Interviewer: A loop tyrosine sits beside an aspartate in an acid-rich site on our target, Immunity protein 22 from Bacilli.

The target reads: MADKNDVSLWLGNFSDKEALDKYVEVSYTEEGDSIPSQFEKDYKLGYYDRDLIERDWIPVKNKNIRELLEGFSYDEQLIPQFKNQETIYNSILLVYNYSYNKEEDKRISIVNQNYQINFVGVASYLDE

The starting binder, with 63 residues, reads: QEESEDELERRIEEAKAALEEAEEAEENSGDSGNPALKRRRKSLRRRLLKLRLRLFKVQQQSQ

How do they meet?

Designer: Mainly through the binder's second helix, which lies against that tyrosine, target Y74, and its neighbours. All structures and binding outcomes here are computed, and none has been measured. Each design edits the best binder so far, the incumbent.

Interviewer: Binder L48 only grazes target D51. Is L48M tolerated without loss of affinity?

Designer: No, predicted affinity drops, and no reliable pose emerges. Such a marginal contact doesn't explain the loss.

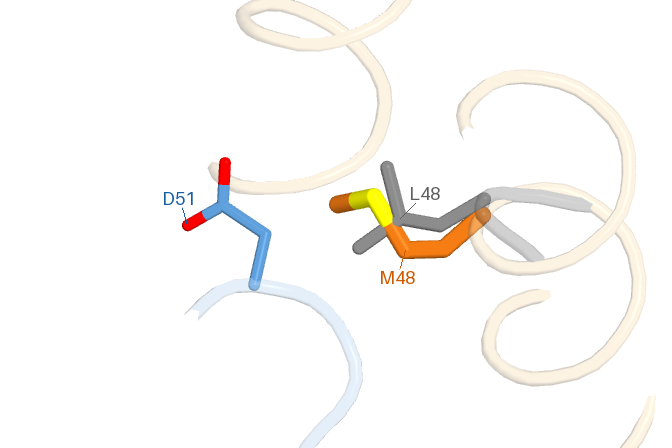
L48M beside target D51, with the old side chain gray, the new one orange and target residues blue. These views use one predicted model apiece and draw its polar contacts as dashes; only those that persist from model to model count as bonds in the text.

Interviewer: Binder K42 rests on target G71 and forms a salt bridge with D75. Is K42E expected to enhance or reduce affinity?

Designer: To enhance it greatly, making this the incumbent. Glutamate keeps the G71 contact but sits near target D56, a like charge. Binder R46 gains a hydrogen bond to the target's G71 backbone, and both R46 and L49 gain packing against target S73, while salt bridges to target D49 and D51 are lost. The benefit may come from the helix settling differently.

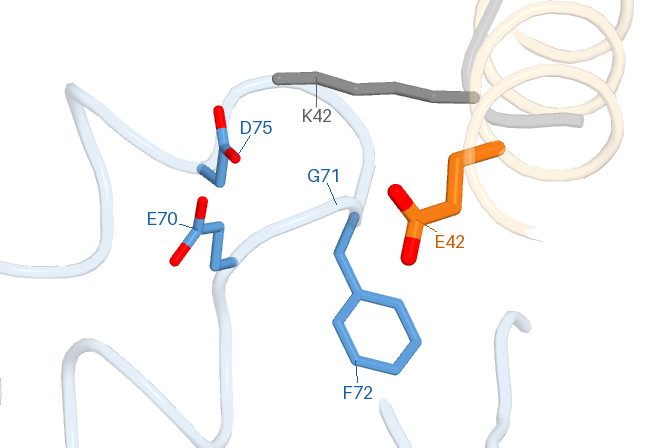
K42E with target E70, G71, F72 and D75.

Interviewer: Binder R46 touches target G71 and S73, and binder L49 nestles among target L52, S73, Y74 and Y96. With R46Y+L49V, would binding remain the same?

Designer: No, predicted binding decreases sharply, with no dependable pose. Tyrosine removes a positive charge and valine shortens a central side chain, so either could be responsible.

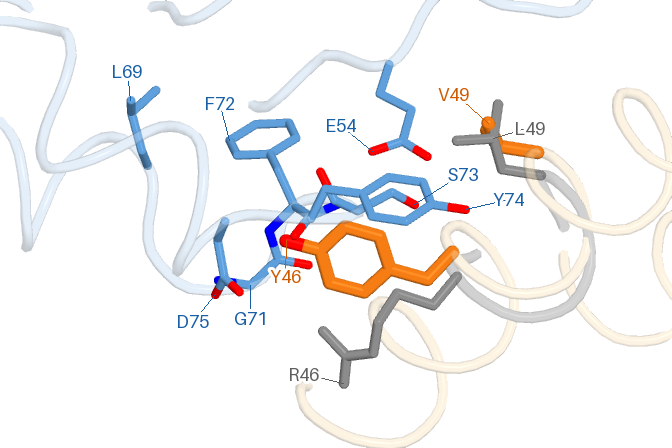
R46Y+L49V overlaid on the earlier pose, with target G71, S73 and Y74.

Interviewer: Binder R52 grips target D51 by side chain and backbone, and binder K57 pairs with target D3 and D127. If we make R52L+K57N, do we lose affinity?

Designer: Yes, predicted affinity falls steeply, and the pose is uncertain. Neither replacement can form a salt bridge, a plausible cause, though their effects can't be separated.

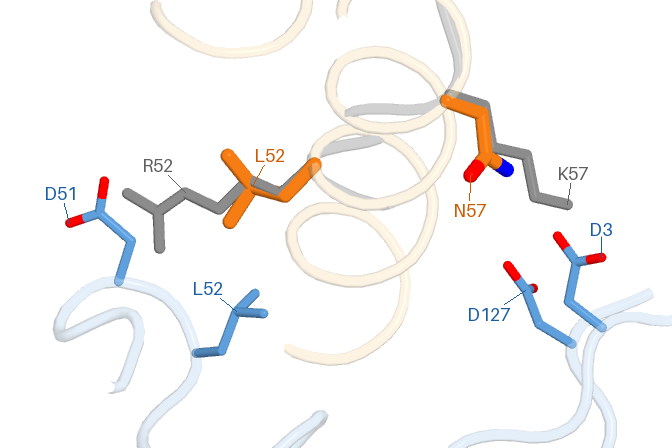
R52L+K57N overlaid on the earlier pose, with target D3, D51 and D127.

Interviewer: Binder R41 pairs with target D56, while E42 and K57 sit as before. Does R41P+E42F+K57Q improve on the incumbent?

Designer: No, modelled binding declines badly, without a credible pose. Two positive charges go and proline may disrupt the helix, but no single edit can be blamed.

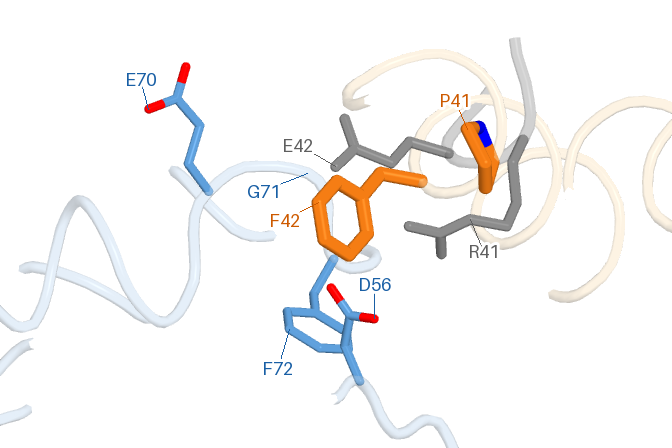
R41P+E42F with target D56, E70, G71 and F72.

Interviewer: Binder L49 contacts target L52, S73, Y74 and Y96. Is L49A alone tolerated?

Designer: No, much of the predicted affinity is lost, along with any reliable pose. Alanine is probably too small to fill the space among those largely nonpolar side chains.

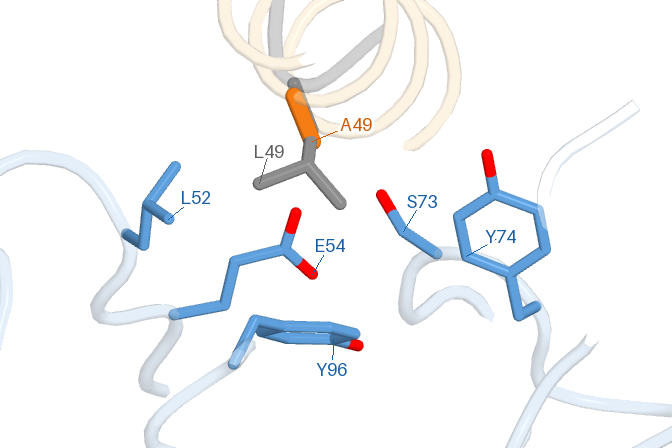
L49A overlaid on the earlier pose, with target L52, Y74 and Y96.

Interviewer: Binder S32, in the loop, and Q60, late in the second helix, make no lasting target contact. Should S32P+Q60K enhance or reduce affinity?

Designer: It is expected to enhance it, and becomes the incumbent. P32 stays off the target, K60 touches target K4 despite their like charges, and binder L49 loses its contact with target Y74. That hardly explains a gain. Proline might stiffen the loop, but neither edit appears alone.

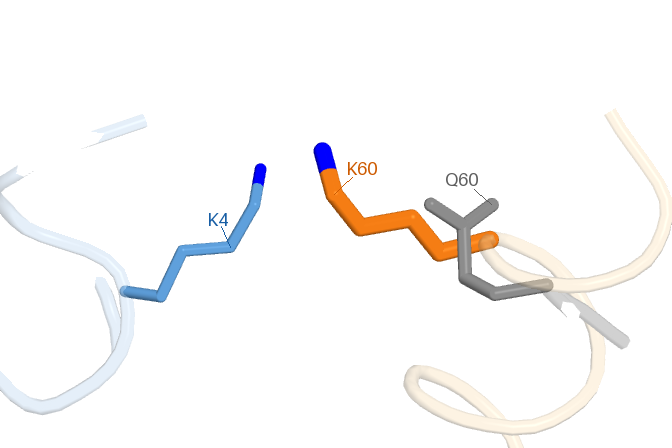
Q60K with target K4.

Interviewer: Binder E42 rests on target G71, and L49 now touches target L52, E54, S73 and Y96. With E42N+L49Y, would binding stay the same?

Designer: No, predicted binding decreases greatly and the pose shifts. N42 only brushes target G71, Y49 keeps just target L52, and binder R45 loses its packing on target E54 and F72. Tyrosine may be too bulky here, though asparagine could contribute.

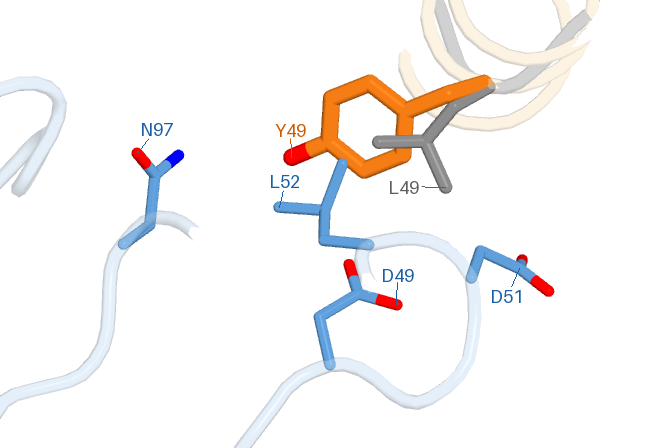
L49Y with the old binder overlaid on the new pose, near target D49, D51, L52 and N97.

Interviewer: Binder L44 has no consistent target contact. Does L44A cost affinity?

Designer: No, predicted affinity is kept, and the incumbent stays. Alanine makes no contact either and suits a helix. Contacts change elsewhere, including binder F56 settling against target D49 and L52, with no net benefit.

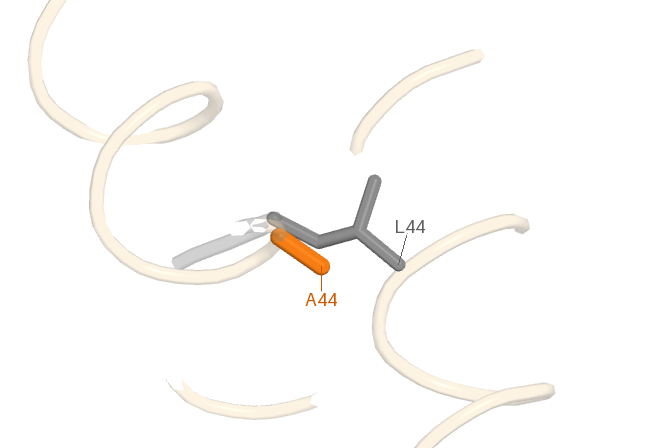
L44A, with no target residue close enough to draw.

Interviewer: Binder R45 lies against target E54 and F72 and hydrogen-bonds to the target's R55 backbone, while E42 and L49 sit as before. Does E42T+R45S+L49H improve binding?

Designer: No, predicted binding declines severely, with no trustworthy pose. Serine lacks arginine's reach and histidine is more polar than leucine, both likely costs, though the three edits are confounded.

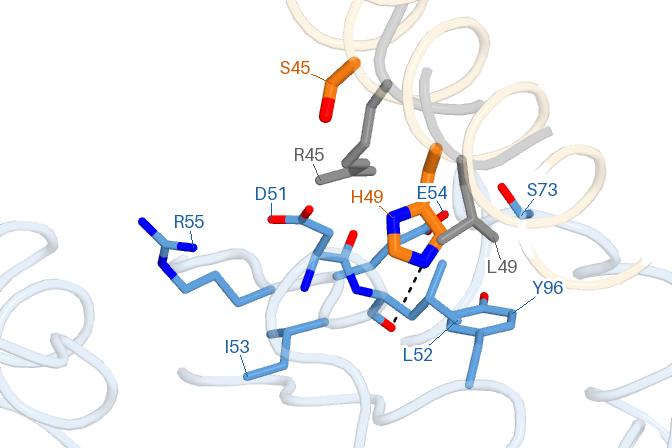
R45S+L49H with target L52, E54, R55, S73 and Y96.

Interviewer: Binder R46 hydrogen-bonds to the target's G71 backbone and touches F72 and S73. Is R46K tolerated?

Designer: Yes, with predicted affinity about unchanged, so it isn't adopted. Lysine lies against target G71 and F72 and pairs with D75, apparently trading the hydrogen bond for a salt bridge of similar worth.

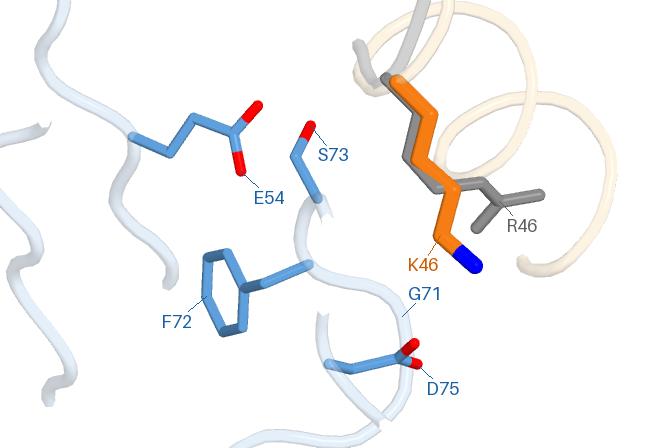
R46K with target G71, F72, S73 and D75.

Interviewer: Binder S4, near the chain's start, is clear of the target. Is S4T enhancing or reducing?

Designer: Expected to be neither. Threonine is similar and also stays clear, so the incumbent stands.

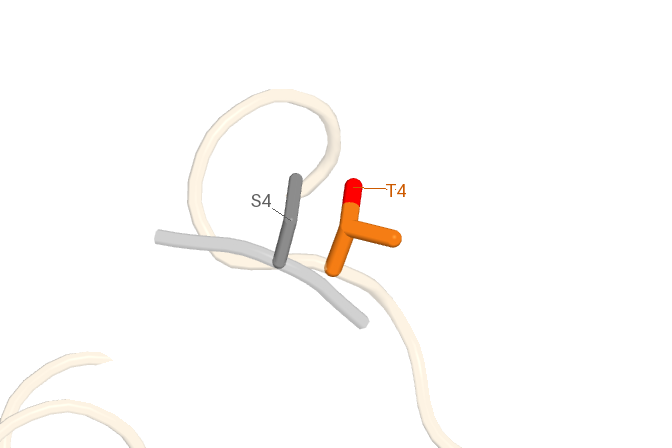
S4T, with no target residue in range.

Interviewer: Binder E42 sits on target G71 near D56, and binder R46 follows the target's G71 to S73 stretch. With E42Y+R46K, would binding remain the same?

Designer: Yes, about the same in the prediction, so the incumbent holds. Y42 lies over target E70 and G71, and K46 again pairs with target D75. Removing the like charge brings no evident gain, suggesting that it costs little and that glutamate isn't essential.

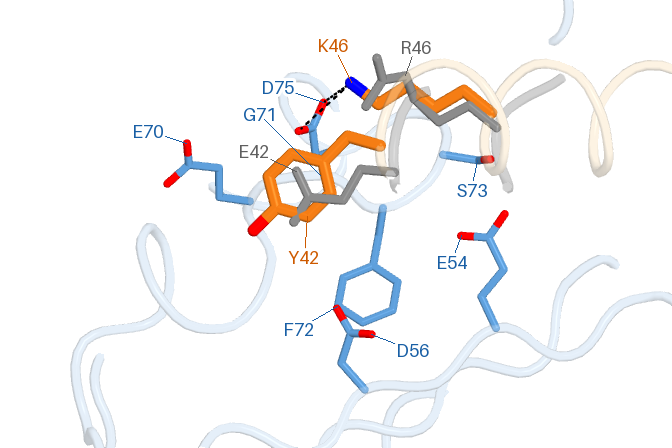
E42Y+R46K with target D56, E70, G71 and D75.

Interviewer: Binder I12, in the first helix, makes no steady target contact, and R46 still bonds to target G71. If we make I12V+R46K, do we lose affinity?

Designer: No, predicted affinity is kept, and the incumbent remains. V12 stays off the interface and K46 finds target D75, much as with R46K alone.

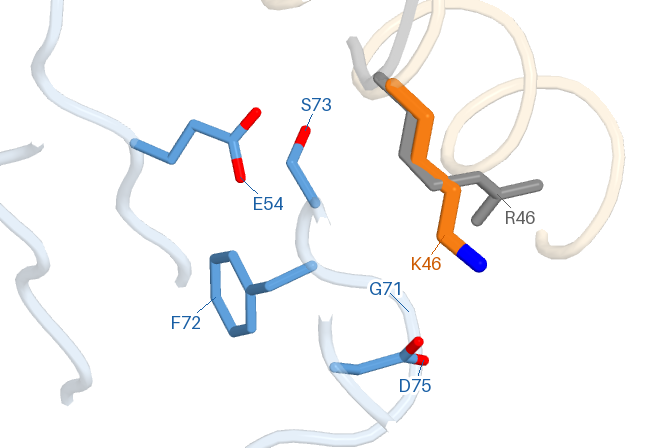
R46K with target G71, F72, S73 and D75.

Interviewer: Binder F56 skims target D49 and N97, while E42 and R46 both touch target G71. Does E42Y+R46K+F56V improve on the incumbent?

Designer: Yes, predicted binding improves, and all three edits carry forward. Y42 and K46 repeat their earlier contacts, and V56 lightly touches target D49 and L52. Since E42Y+R46K was neutral, F56V appears to make the difference in this background. A smaller side chain may let the helix sit more comfortably, but the contacts don't establish that.

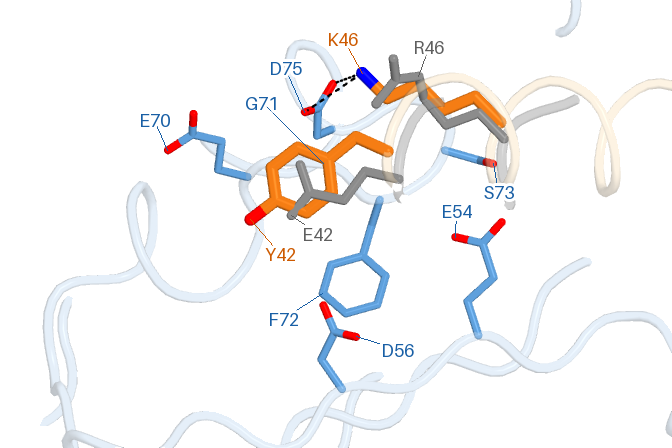
E42Y+R46K with target E70, G71, F72, S73 and D75.

Interviewer: Binder Q61 has no regular partner on the target. Is Q61R tolerated?

Designer: Yes, with predicted affinity unchanged, so it isn't kept. Arginine finds no partner either, which probably leaves its charge idle.

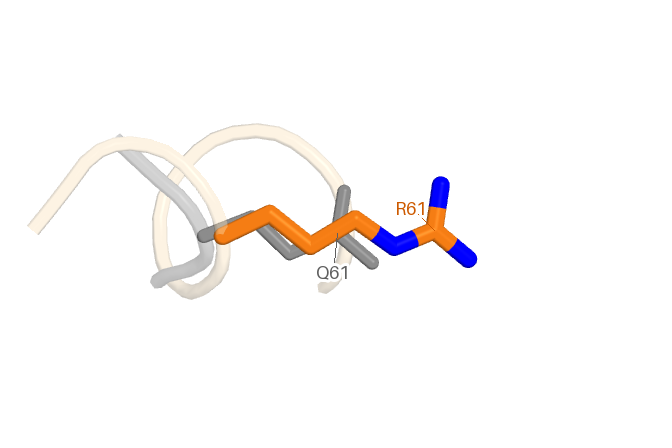
Q61R, with no target residue nearby to draw.

Interviewer: Binder K46 lies along target G71, F72 and S73 and pairs with D75. Is K46M expected to enhance or reduce affinity?

Designer: To reduce it greatly. The binder takes a different pose, with M46 among target L52, S73, Y74 and Y96, where binder L49 used to sit. Methionine has similar length but no charge, so a positive group here probably helps hold the helix in register.

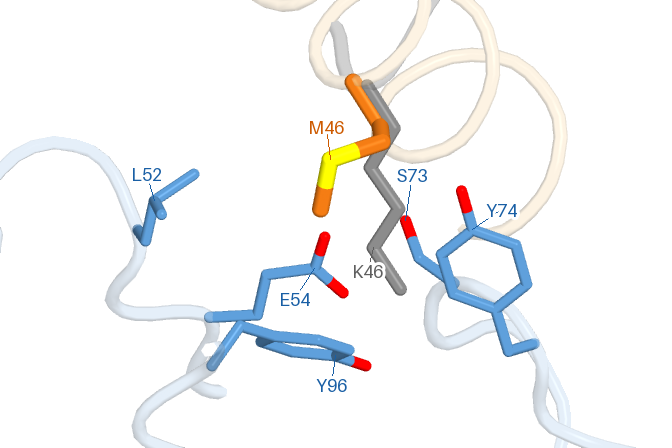
K46M with the old binder overlaid on the new pose, near target L52, S73, Y74 and Y96.

Interviewer: Binder R45 pairs with target D56 and bonds to the R55 and G71 backbones. Binder R52 bonds to target D51, and binder L53 touches target L52, Y74 and Y125. With R45L+R52M+L53V, would binding stay the same?

Designer: No, predicted binding decreases drastically, and no convincing pose forms. The new side chains can't supply the arginines' hydrogen bonds, and valine has less reach than leucine. Any of these could matter.

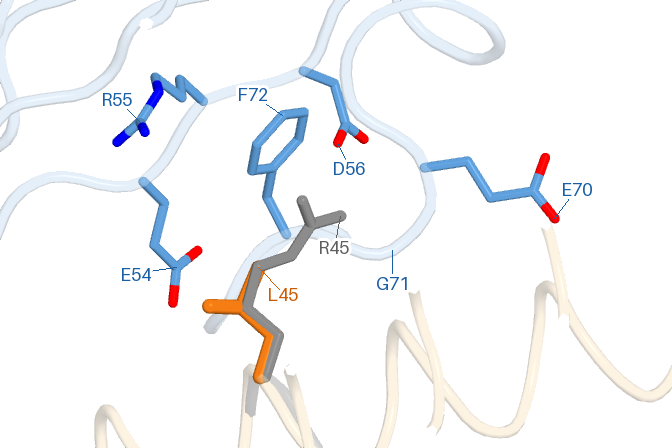
R45L overlaid on the earlier pose, with target E54, R55, D56, G71 and F72.

Interviewer: Binder K50 leans on target Y74, while Q61 and S62 have no stable contacts. Does K50F+Q61R+S62N cost affinity?

Designer: No, predicted affinity is kept, and the incumbent stays. None of the new residues holds a target contact, so position 50's touch on target Y74 seems dispensable.

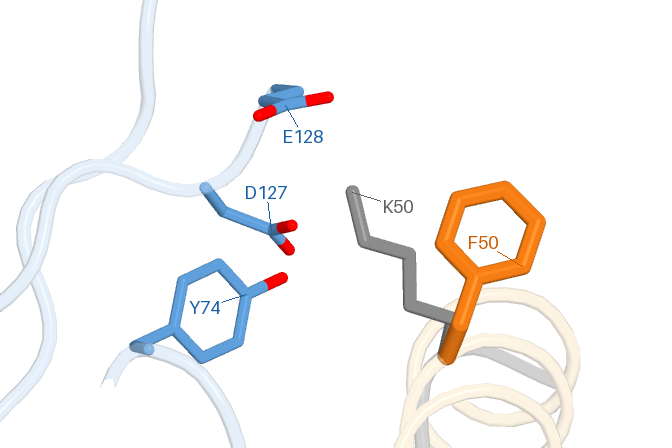
K50F with target Y74, D127 and E128.

Interviewer: Which design comes out best overall?

Designer: The one carrying S32P+K42Y+R46K+F56V+Q60K relative to the start. Its predicted binding is far better, and its modelled interface is confident.

Its sequence is: QEESEDELERRIEEAKAALEEAEEAEENSGDPGNPALKRRRYSLRKRLLKLRLRLVKVQKQSQ

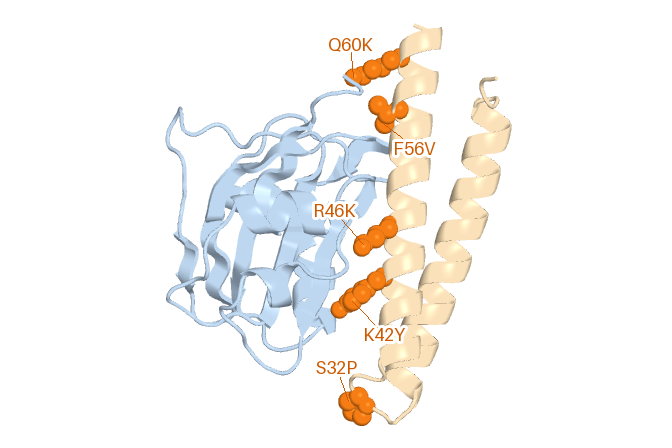
The final complex, with the target pale blue, the binder pale orange and side chains that differ from the start as orange spheres.

Interviewer: What does this target want from a binder?

Designer: The predictions favor a helix with leucines at its centre and positive side chains around them. Binder L49 fills the patch formed by target L52, Y74 and Y96, with binder L53 alongside reaching target Y125. Position 46 favors lysine or arginine against the target's G71 to S73 loop. Binder R41 and R45 meet target D56, R52 meets target D51, and K57 meets target D127, although those four and L53 are only ever changed alongside other edits.

More positive charge isn't always favored: position 42 does better with glutamate or tyrosine than with its original lysine. Valine appears preferable to phenylalanine at 56, and positions 4, 12, 44, 50, 61 and 62 accept the edits tried. The predictions argue against shrinking or enlarging L49, removing the charge at 46, stripping several basic contacts together, and putting methionine at 48.